The starting design was an antibody Fv set against a largely helical patch of a DUF3572 domain-containing protein from an unclassified Shinella. Binder residues are marked VH or VL and numbered sequentially along each chain; unmarked residues belong to the target.

Target, possibly one domain of the protein: MKSQKDTAAGQDADATAVAILGWLAGEPELLSRFLALTGVSPAEVRSAVNDPGFLAGLLDFLMSHEPTLIAFSEATGIAPEAVVNAHSILSGPFGGGDV

Starting design: VH: QVQLPESGPRLVKPSETLSLTCSVSGESISNSKYDWTWIRQHPGKGLEWIGNIDSRGRTNYSPSLKTRLTISIDTSKNQFYLRLNSATAADTAVYYCARVEVDPEDDSSTPGIIDVWGQGTTVTVSS VL: DIVMTQSPLSLPVTPGEPASISCRSSQSLRDDLNINYLDWYLQKPGQSPQLLIYLASLRASGVPDRFSGSGSGTYFTLKISRVEAEDVGVYYCMQNLQLPPTFGQGTKVEIK

Folding the sequences together gives this model.
Amino acid sequence: MKSQKDTAAGQDADATAVAILGWLAGEPELLSRFLALTGVSPAEVRSAVNDPGFLAGLLDFLMSHEPTLIAFSEATGIAPEAVVNAHSILSGPFGGGDV
Amino acid sequence: QVQLPESGPRLVKPSETLSLTCSVSGESISNSKYDWTWIRQHPGKGLEWIGNIDSRGRTNYSPSLKTRLTISIDTSKNQFYLRLNSATAADTAVYYCARVEVDPEDDSSTPGIIDVWGQGTTVTVSS
Amino acid sequence: DIVMTQSPLSLPVTPGEPASISCRSSQSLRDDLNINYLDWYLQKPGQSPQLLIYLASLRASGVPDRFSGSGSGTYFTLKISRVEAEDVGVYYCMQNLQLPPTFGQGTKVEIK
Repeated sequence: MKSQKDTAAGQDADATAVAILGWLAGEPELLSRFLALTGVSPAEVRSAVNDPGFLAGLLDFLMSHEPTLIAFSEATGIAPEAVVNAHSILSGPFGGGDV
Repeated sequence: QVQLPESGPRLVKPSETLSLTCSVSGESISNSKYDWTWIRQHPGKGLEWIGNIDSRGRTNYSPSLKTRLTISIDTSKNQFYLRLNSATAADTAVYYCARVEVDPEDDSSTPGIIDVWGQGTTVTVSS
Repeated sequence: DIVMTQSPLSLPVTPGEPASISCRSSQSLRDDLNINYLDWYLQKPGQSPQLLIYLASLRASGVPDRFSGSGSGTYFTLKISRVEAEDVGVYYCMQNLQLPPTFGQGTKVEIK
């Protein structure tokens, strides 16, 4: 199985997810909620960015609450469509074990 | 509930070895999520990190103390230890052991988050 | 070693008023993920230190929401929105970006 992380589109999707984390680092109430929902400890956050499930979780966290997604987009200039596209790439059927 | 009582002699003569034990309860010292740390507080001064040890016995020492310092661990007793050789009056302090939350998958030597402190024990170095 | 400098070193307060403590580091504590490796501790009189804030802004379990941390890079602030009598003690910032971790000198908060 080929990982979508090995393509330019997958690398752009990873970068979008990491940008969400960088934005959450300045949003303590949202970051605290995200870490609680995922069970990731604060000490583990740096290594968690290597986990595709964690990255998909960041995108999902924004997509499940439109005001948060809009706040992120306004703060970073990243369009909401880019978040939706990144989520599709990291969570889509191409990331699964198709045979 | 995790507790970290410190124990050892409260009076140490100059040039002798300062030796302390931290007895860990409520948590296994073998848990790779945690490092174990010694910190001291000098009279009327702030906090000073001494060194740490992980569950596998790997240590990091304060550069200012490392030539005199040994930290060791005994997982069968759920204890870790501080030995500071050639004690001087400058070593008079309250000594704390502490639990530090770390990333077990991170091979770097980054410090972690100190989440539990012992109650502290005063050690006086005097004739 | 990263030098941590706190201001003020002594902070007399009136209960019910806000309080603010600053902490400056000799080099950036921010990583490439925009995470800041700065913790705050409170040592109440006669007690050992206890964790208040980690990663610059996240409250530790059981810490009241009147405590908030902020800042990035080399300058950080701990704020108490309404000081209570139980908040007296010495506040320390600590960097945990690299070894050896280092503490600020402490800020003594006391009722005036």

CDR-H3 lay along Ser41 to Ser47, with VH Glu101 hydrogen-bonded to Ser41 and VH Asp103 to Ser47. In CDR-L1, VL Asp31 formed a salt bridge with Arg46, while VL Leu33 and Ile35 met hydrophobic helix residues. VL Tyr54, VL Leu55 and VH Ile113 gathered around Pro42, and VL Leu58 rested on Pro28, Leu31 and Ser32.

Every structure and binding effect described here was predicted by computation, not measured. Each round edited the best design so far, called the parent.

## Round 1: Two arginines

With VH Asp103Arg and VL Ser57Arg, the design ranked far lower and could not be placed reliably on the target. VH Asp103 had hydrogen-bonded to Ser47 near the like-charged Glu44, and VL Ser57 had touched Pro28. Reversing the charge might have relieved repulsion, but either long arginine may have been hard to accommodate. The parent was kept.

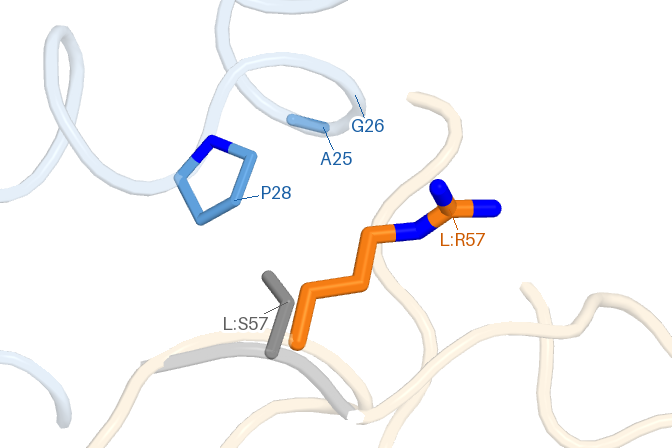
VL Ser57Arg near Ala25, Gly26 and Pro28, with the old side chain gray, the new one orange and target residues blue. Each close-up shows one of several predicted models, with close polar atoms joined by dashes; a bond that most other predictions lack is treated as absent in the text.

## Round 2: A serine and an aspartate

VH Glu101Ser and VL Tyr37Asp gave a design predicted to bind worse. VL Asp37 formed a salt bridge with Arg46, which the tyrosine had only grazed, but the short VH Ser101 lost the hydrogen bond to Ser41 and most contact with Ala43. An added charge pair was not enough, and neither edit was retained.

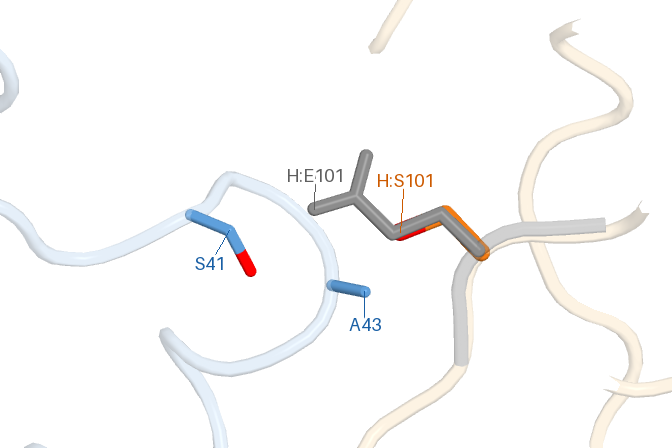
VH Glu101Ser beside Ser41 and Ala43.

## Round 3: Position 96 in CDR-L3

After VL Asn96Trp, the modelled interface improved. The asparagine had made no steady contact, and the tryptophan only brushed Ala43. Elsewhere, VH Ile113 gained contact with Ala43 and VL Asp32 formed a salt bridge with Arg46, so the large ring may have helped indirectly by settling neighbouring loops. This design became the parent.

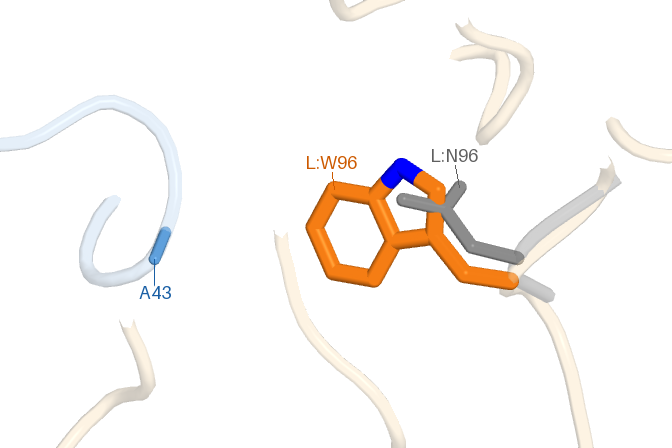
VL Asn96Trp beside Ala43.

## Round 4: Position 101 in CDR-H3

VH Glu101Phe ranked far worse. The glutamate had hydrogen-bonded to Ser41, whereas the ring, which has no polar group, made only glancing contact with Ser41 and Ala43. In this setting a bond was apparently surrendered without useful packing in return, and the edit was dropped.

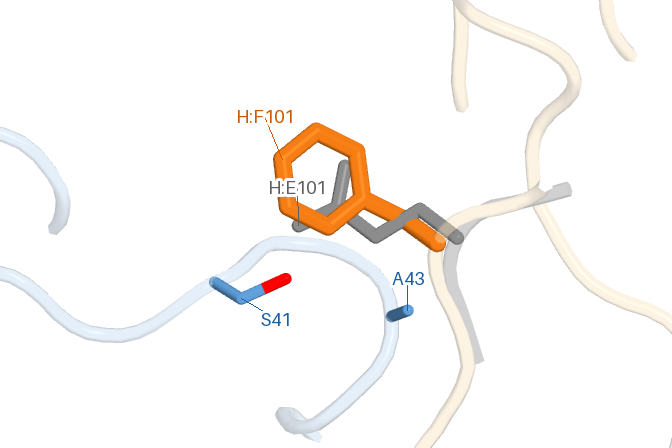
VH Glu101Phe with Ser41 and Ala43.

## Round 5: A longer acid

The conservative edit VL Asp31Glu was predicted to bind worse. The glutamate kept the salt bridge and lay against Arg46, which also gained contacts with VL Tyr37 and the VL Leu97 backbone. However, VL Asp32 and Leu33 lost Arg46, and VL Leu58 lost Ser32. One extra methylene seems to have disturbed the surrounding arrangement, so the parent stood.

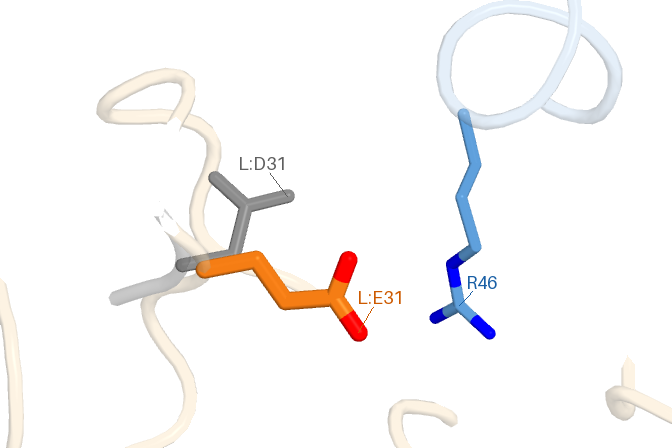
VL Asp31Glu beside Arg46.

## Round 6: Across CDR-L1 and CDR-L2

Combining VL Leu33His, Tyr37Phe, Leu55Ile and Leu58Gly made the modelled interface deteriorate sharply. VL His33 exchanged Arg46 for Val18, VL Phe37 pressed against Arg46, and VL Ile55 moved from Pro42 to Leu31. Glycine at VL 58 gave up nearly all the leucine's packing on Pro28, Leu31 and Ser32, and both salt bridges to Arg46 vanished. These losses plausibly mattered, though no single edit could be blamed. All were discarded.

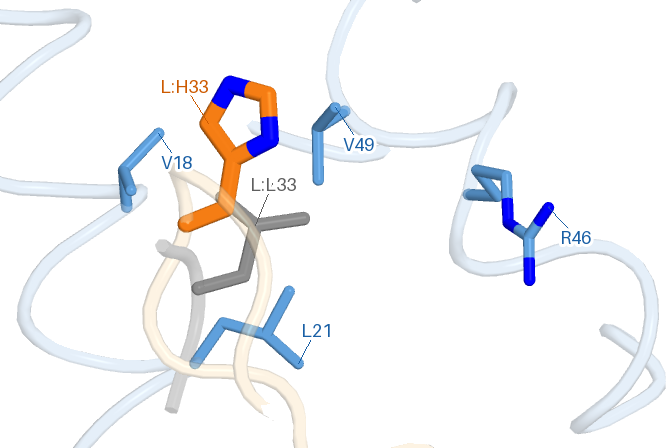
VL Leu33His with Val18, Leu21, Arg46 and Val49.

## Round 7: Position 55 in CDR-L2

VL Leu55Phe ranked about level with the parent. The ring kept Pro42 and reached Val45, but VH Glu101 lost its bond to Ser41 and VH Ile113 lost Ala43. Gains and losses may have cancelled, and the leucine stayed.

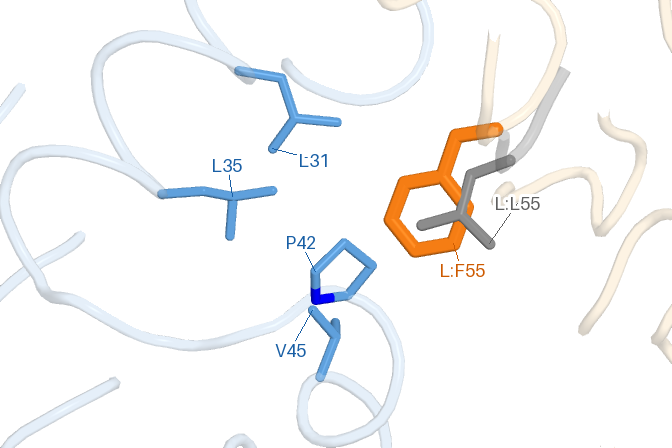
VL Leu55Phe among Leu31, Leu35, Pro42 and Val45.

## Round 8: Edits in three loops

The variant carrying VH Pro104Asn with VL Asp31Gln, Ser57Met and Leu58Glu ranked far lower, with no dependable pose. The original residues had contacted Glu44, Arg46, Pro28 and the Pro28–Ser32 helix face, respectively. Removing a salt bridge while putting a charge against a largely nonpolar surface could have been costly, but there were no new contacts to judge by. The parent was unchanged.

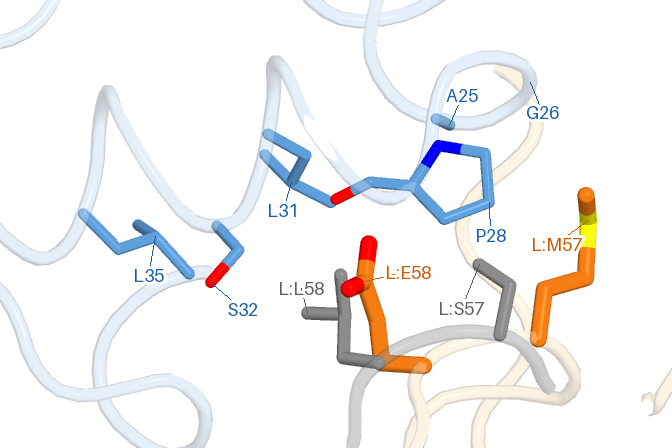
VL Leu58Glu and Ser57Met near Ala25, Gly26, Pro28, Leu31, Ser32 and Leu35.

## Round 9: A ring at position 31

With VL Asp31Phe, the design ranked worse. The ring lay against Arg46 in place of the salt bridge, and VL Asp32 and Leu33 again lost that arginine while VL Tyr37 and Leu97 gained it. Since glutamate had caused a similar rearrangement, side-chain size may have mattered here as well as charge. The aspartate was kept.

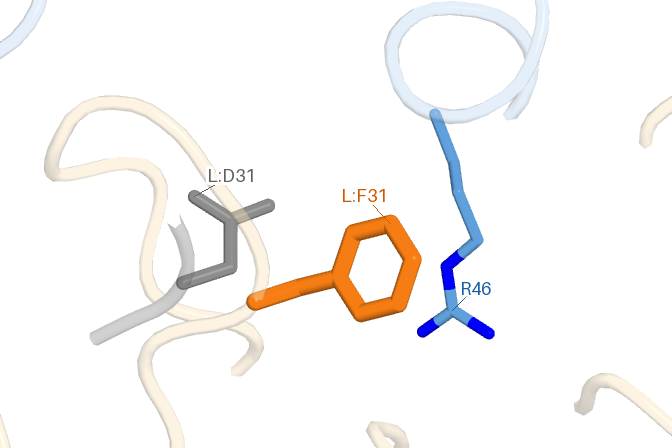
VL Asp31Phe beside Arg46.

## Round 10: CDR-H3 and CDR-L1 together

VH Glu101Phe and Pro104Ser, together with VL Asn34Gly and Ile35Phe, were predicted to bind better. VL Phe35 nestled among Leu21, Ala25, Leu31 and Val45, where isoleucine had been making only marginal contact. VL Gly34 gave up the asparagine's bond to the Gly22 backbone, perhaps making room for the ring. VH Ser104 replaced proline's packing on Glu44 with backbone and side-chain hydrogen bonds.

VH Phe101, unfavorable alone in round 4, now rested on Ser41 and Pro42, suggesting that its effect depended on the accompanying edits. VH Lys33 bonded to the Gly39 backbone, and the VH Val102 backbone to Ser41. The design advanced despite losing both salt bridges to Arg46. All four edits were carried forward, with the credit belonging to the set.

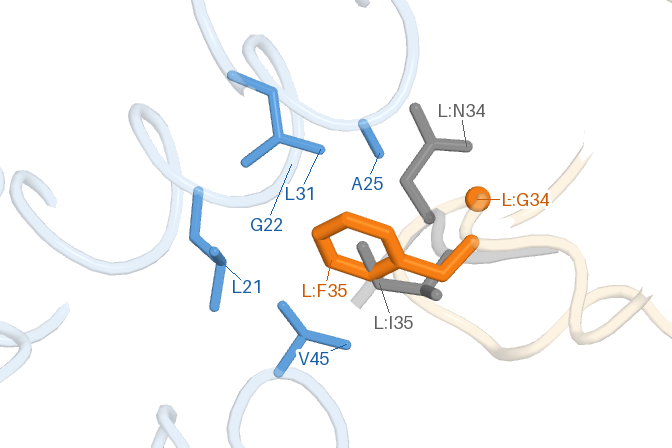
VL Ile35Phe and Asn34Gly among Leu21, Gly22, Ala25, Leu31 and Val45.

## Round 11: Positions 102 and 97

The modelled interface improved with VH Val102Ala and VL Leu97Trp. Both positions kept their backbone hydrogen bonds, to Ser41 and Arg46 respectively. VH Glu105 gained contact with Ser47, while VH Asp103 and Thr110 lost some contacts. These shifts did not clearly explain the gain. Both edits entered the parent.

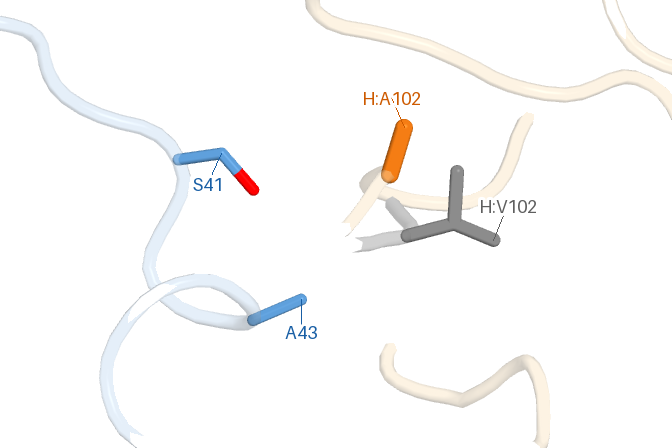
VH Val102Ala beside Ser41 and Ala43.

## Round 12: Two CDR-L1 aromatics

VL Phe35Leu with VL Tyr37His was predicted to bind much worse. Leucine held Ala25 and Val45 but no longer reached Leu21 or Leu31, and histidine scarcely met Arg46, against which the tyrosine had been resting. VH also lost bonds to Gly39 and Ser41. The VL Asp31 salt bridge returned, but apparently could not compensate, and the pair was rejected.

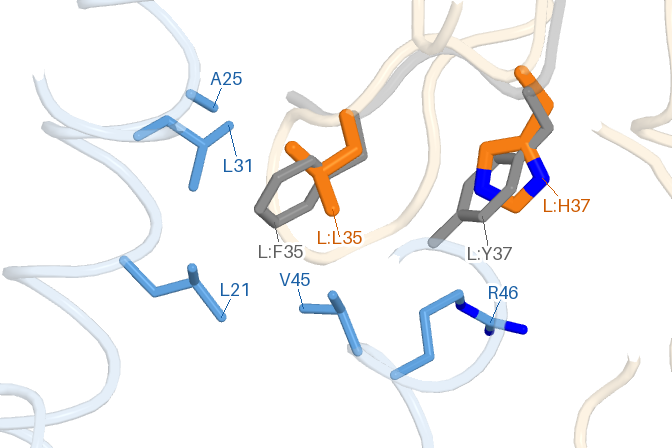
VL Phe35Leu and Tyr37His with Leu21, Ala25, Leu31, Val45 and Arg46.

## Round 13: Changes of size and polarity

VH Asp103Trp and Ile113Met plus VL Leu33Thr and Phe35Gln ranked far worse, leaving the pose uncertain. In the parent, the VH residues had met Ala43, Ser47 and Pro42, while the VL pair covered the hydrophobic patch around Leu21. Making that pair polar was a plausible cause, although the VH edits could also have contributed. None was kept.

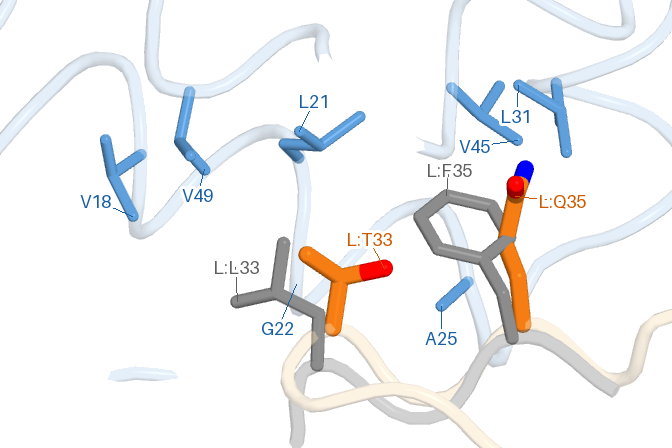
VL Phe35Gln and Leu33Thr near Val18, Leu21, Gly22, Ala25, Leu31, Val45 and Val49, with the variant laid onto the parent's pose.

## Round 14: Two VH charges

Following VH Lys33Met and Asp103Gly, the design ranked lower. Methionine could not reproduce the lysine's hydrogen bond to the Gly39 backbone. Glycine removed a like charge near Glu44 but also the bond to Ser47, and VH Ser104 lost its bonds to Glu44. New contacts from VH Phe101 and Thr110 did not appear to offset this, so the parent remained.

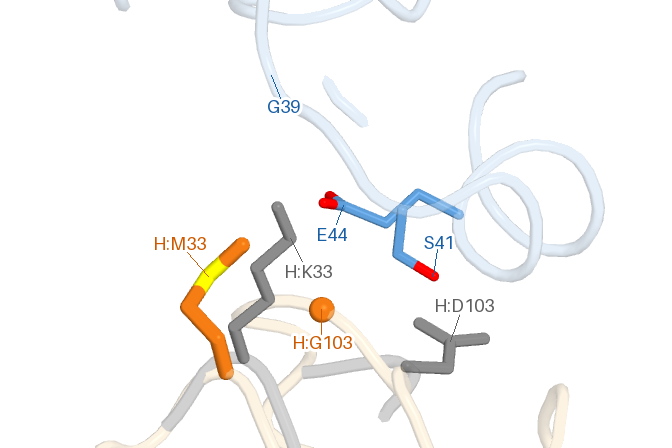
VH Asp103Gly and Lys33Met near Gly39, Ser41 and Glu44, with the parent laid onto the new pose.

## Round 15: Amides and larger rings

With VH Asp103Asn and Glu105Asn and VL Phe35Trp and Leu55Phe, the modelled interface deteriorated greatly. The asparagines removed like charges near Glu44 and Asp51, but kept only faint contact with Ala43 and Ser47. VL Trp35 met the same residues as phenylalanine, and VL Phe55 shifted from Val45 to Pro42. VL Leu33 lost Gly22, and VL Trp96 its packing on Arg46. Weaker CDR-H3 contacts or crowding by the rings could have been responsible, and the edits were set aside.

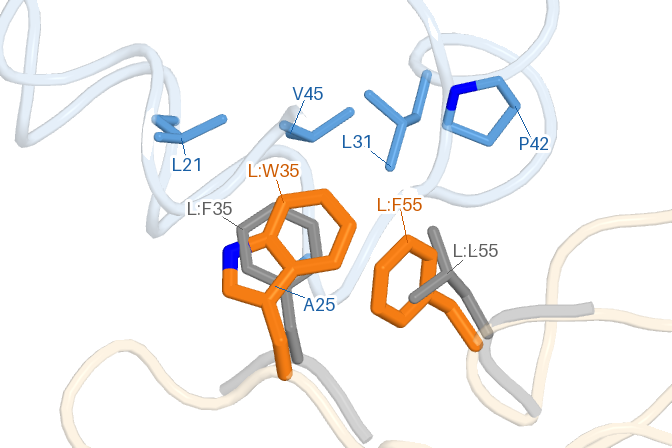
VL Phe35Trp and Leu55Phe among Leu21, Ala25, Leu31, Pro42 and Val45.

## Round 16: A framework position

VL Tyr54Lys was predicted to bind far worse, and no trustworthy pose emerged. The tyrosine had lain against Pro42, a favorable pairing of aromatic and proline rings. A flexible, charged lysine was probably a poor substitute for that flat surface, and the tyrosine was retained.

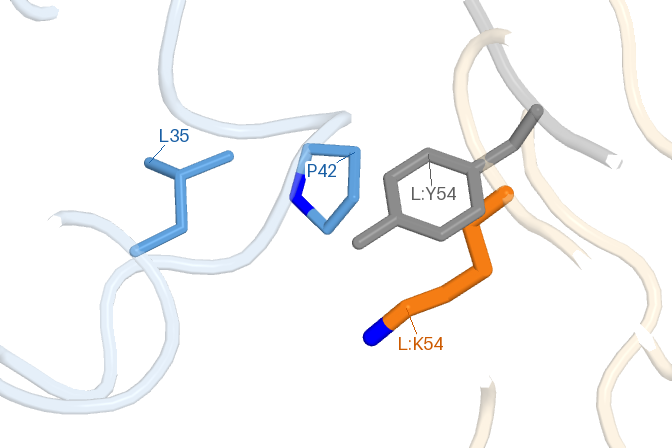
VL Tyr54Lys near Leu35 and Pro42.

## What this target wants from a binder

The best design came from round 11 and ranked far higher than the start, with a confidently predicted interface. It carried VH Glu101Phe, Val102Ala and Pro104Ser, and VL Asn34Gly, Ile35Phe, Asn96Trp and Leu97Trp.

Final design: VH: QVQLPESGPRLVKPSETLSLTCSVSGESISNSKYDWTWIRQHPGKGLEWIGNIDSRGRTNYSPSLKTRLTISIDTSKNQFYLRLNSATAADTAVYYCARVFADSEDDSSTPGIIDVWGQGTTVTVSS VL: DIVMTQSPLSLPVTPGEPASISCRSSQSLRDDLGFNYLDWYLQKPGQSPQLLIYLASLRASGVPDRFSGSGSGTYFTLKISRVEAEDVGVYYCMQWWQLPPTFGQGTKVEIK

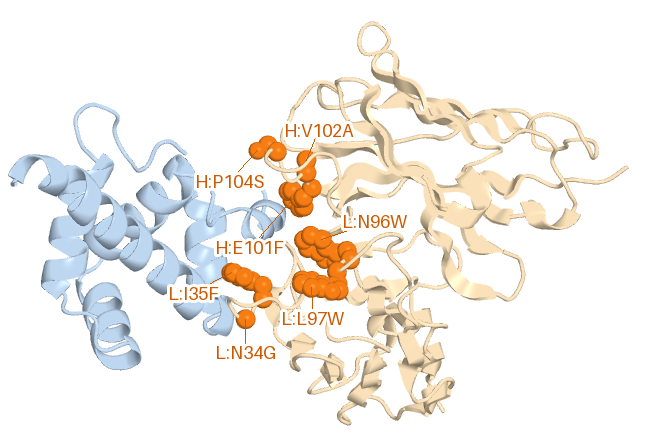
The final complex, with the target pale blue, the binder pale orange and side chains that differ from the start shown as orange spheres.

The predictions favored nonpolar cover for the helices: phenylalanine at VL 35 against Leu21, Ala25, Leu31 and Val45, supported by leucines at VL 33, 55 and 58. Pro42 was best enclosed by VL Tyr54, VH Ile113 and VH Phe101, the last accepted only with its companion edits. Arg46 was served by VL Tyr37, VL Trp96 and the VL 97 backbone, without needing a salt bridge.

From Gly39 to Ser47, the predictions favored hydrogen bonding through VH Lys33, the VH 102 backbone, VH Asp103 and VH Ser104. Every variant replacing VH Asp103 ranked lower despite the nearby Glu44, though each carried other edits.

The clearest changes to avoid were lysine at VL 54 and, in the parent tested, larger side chains at VL 31. Evidence from combined edits also argued against long side chains at VL 57 and against shrinking the hydrophobic residues at VL 33, 35 and 58 or making them polar.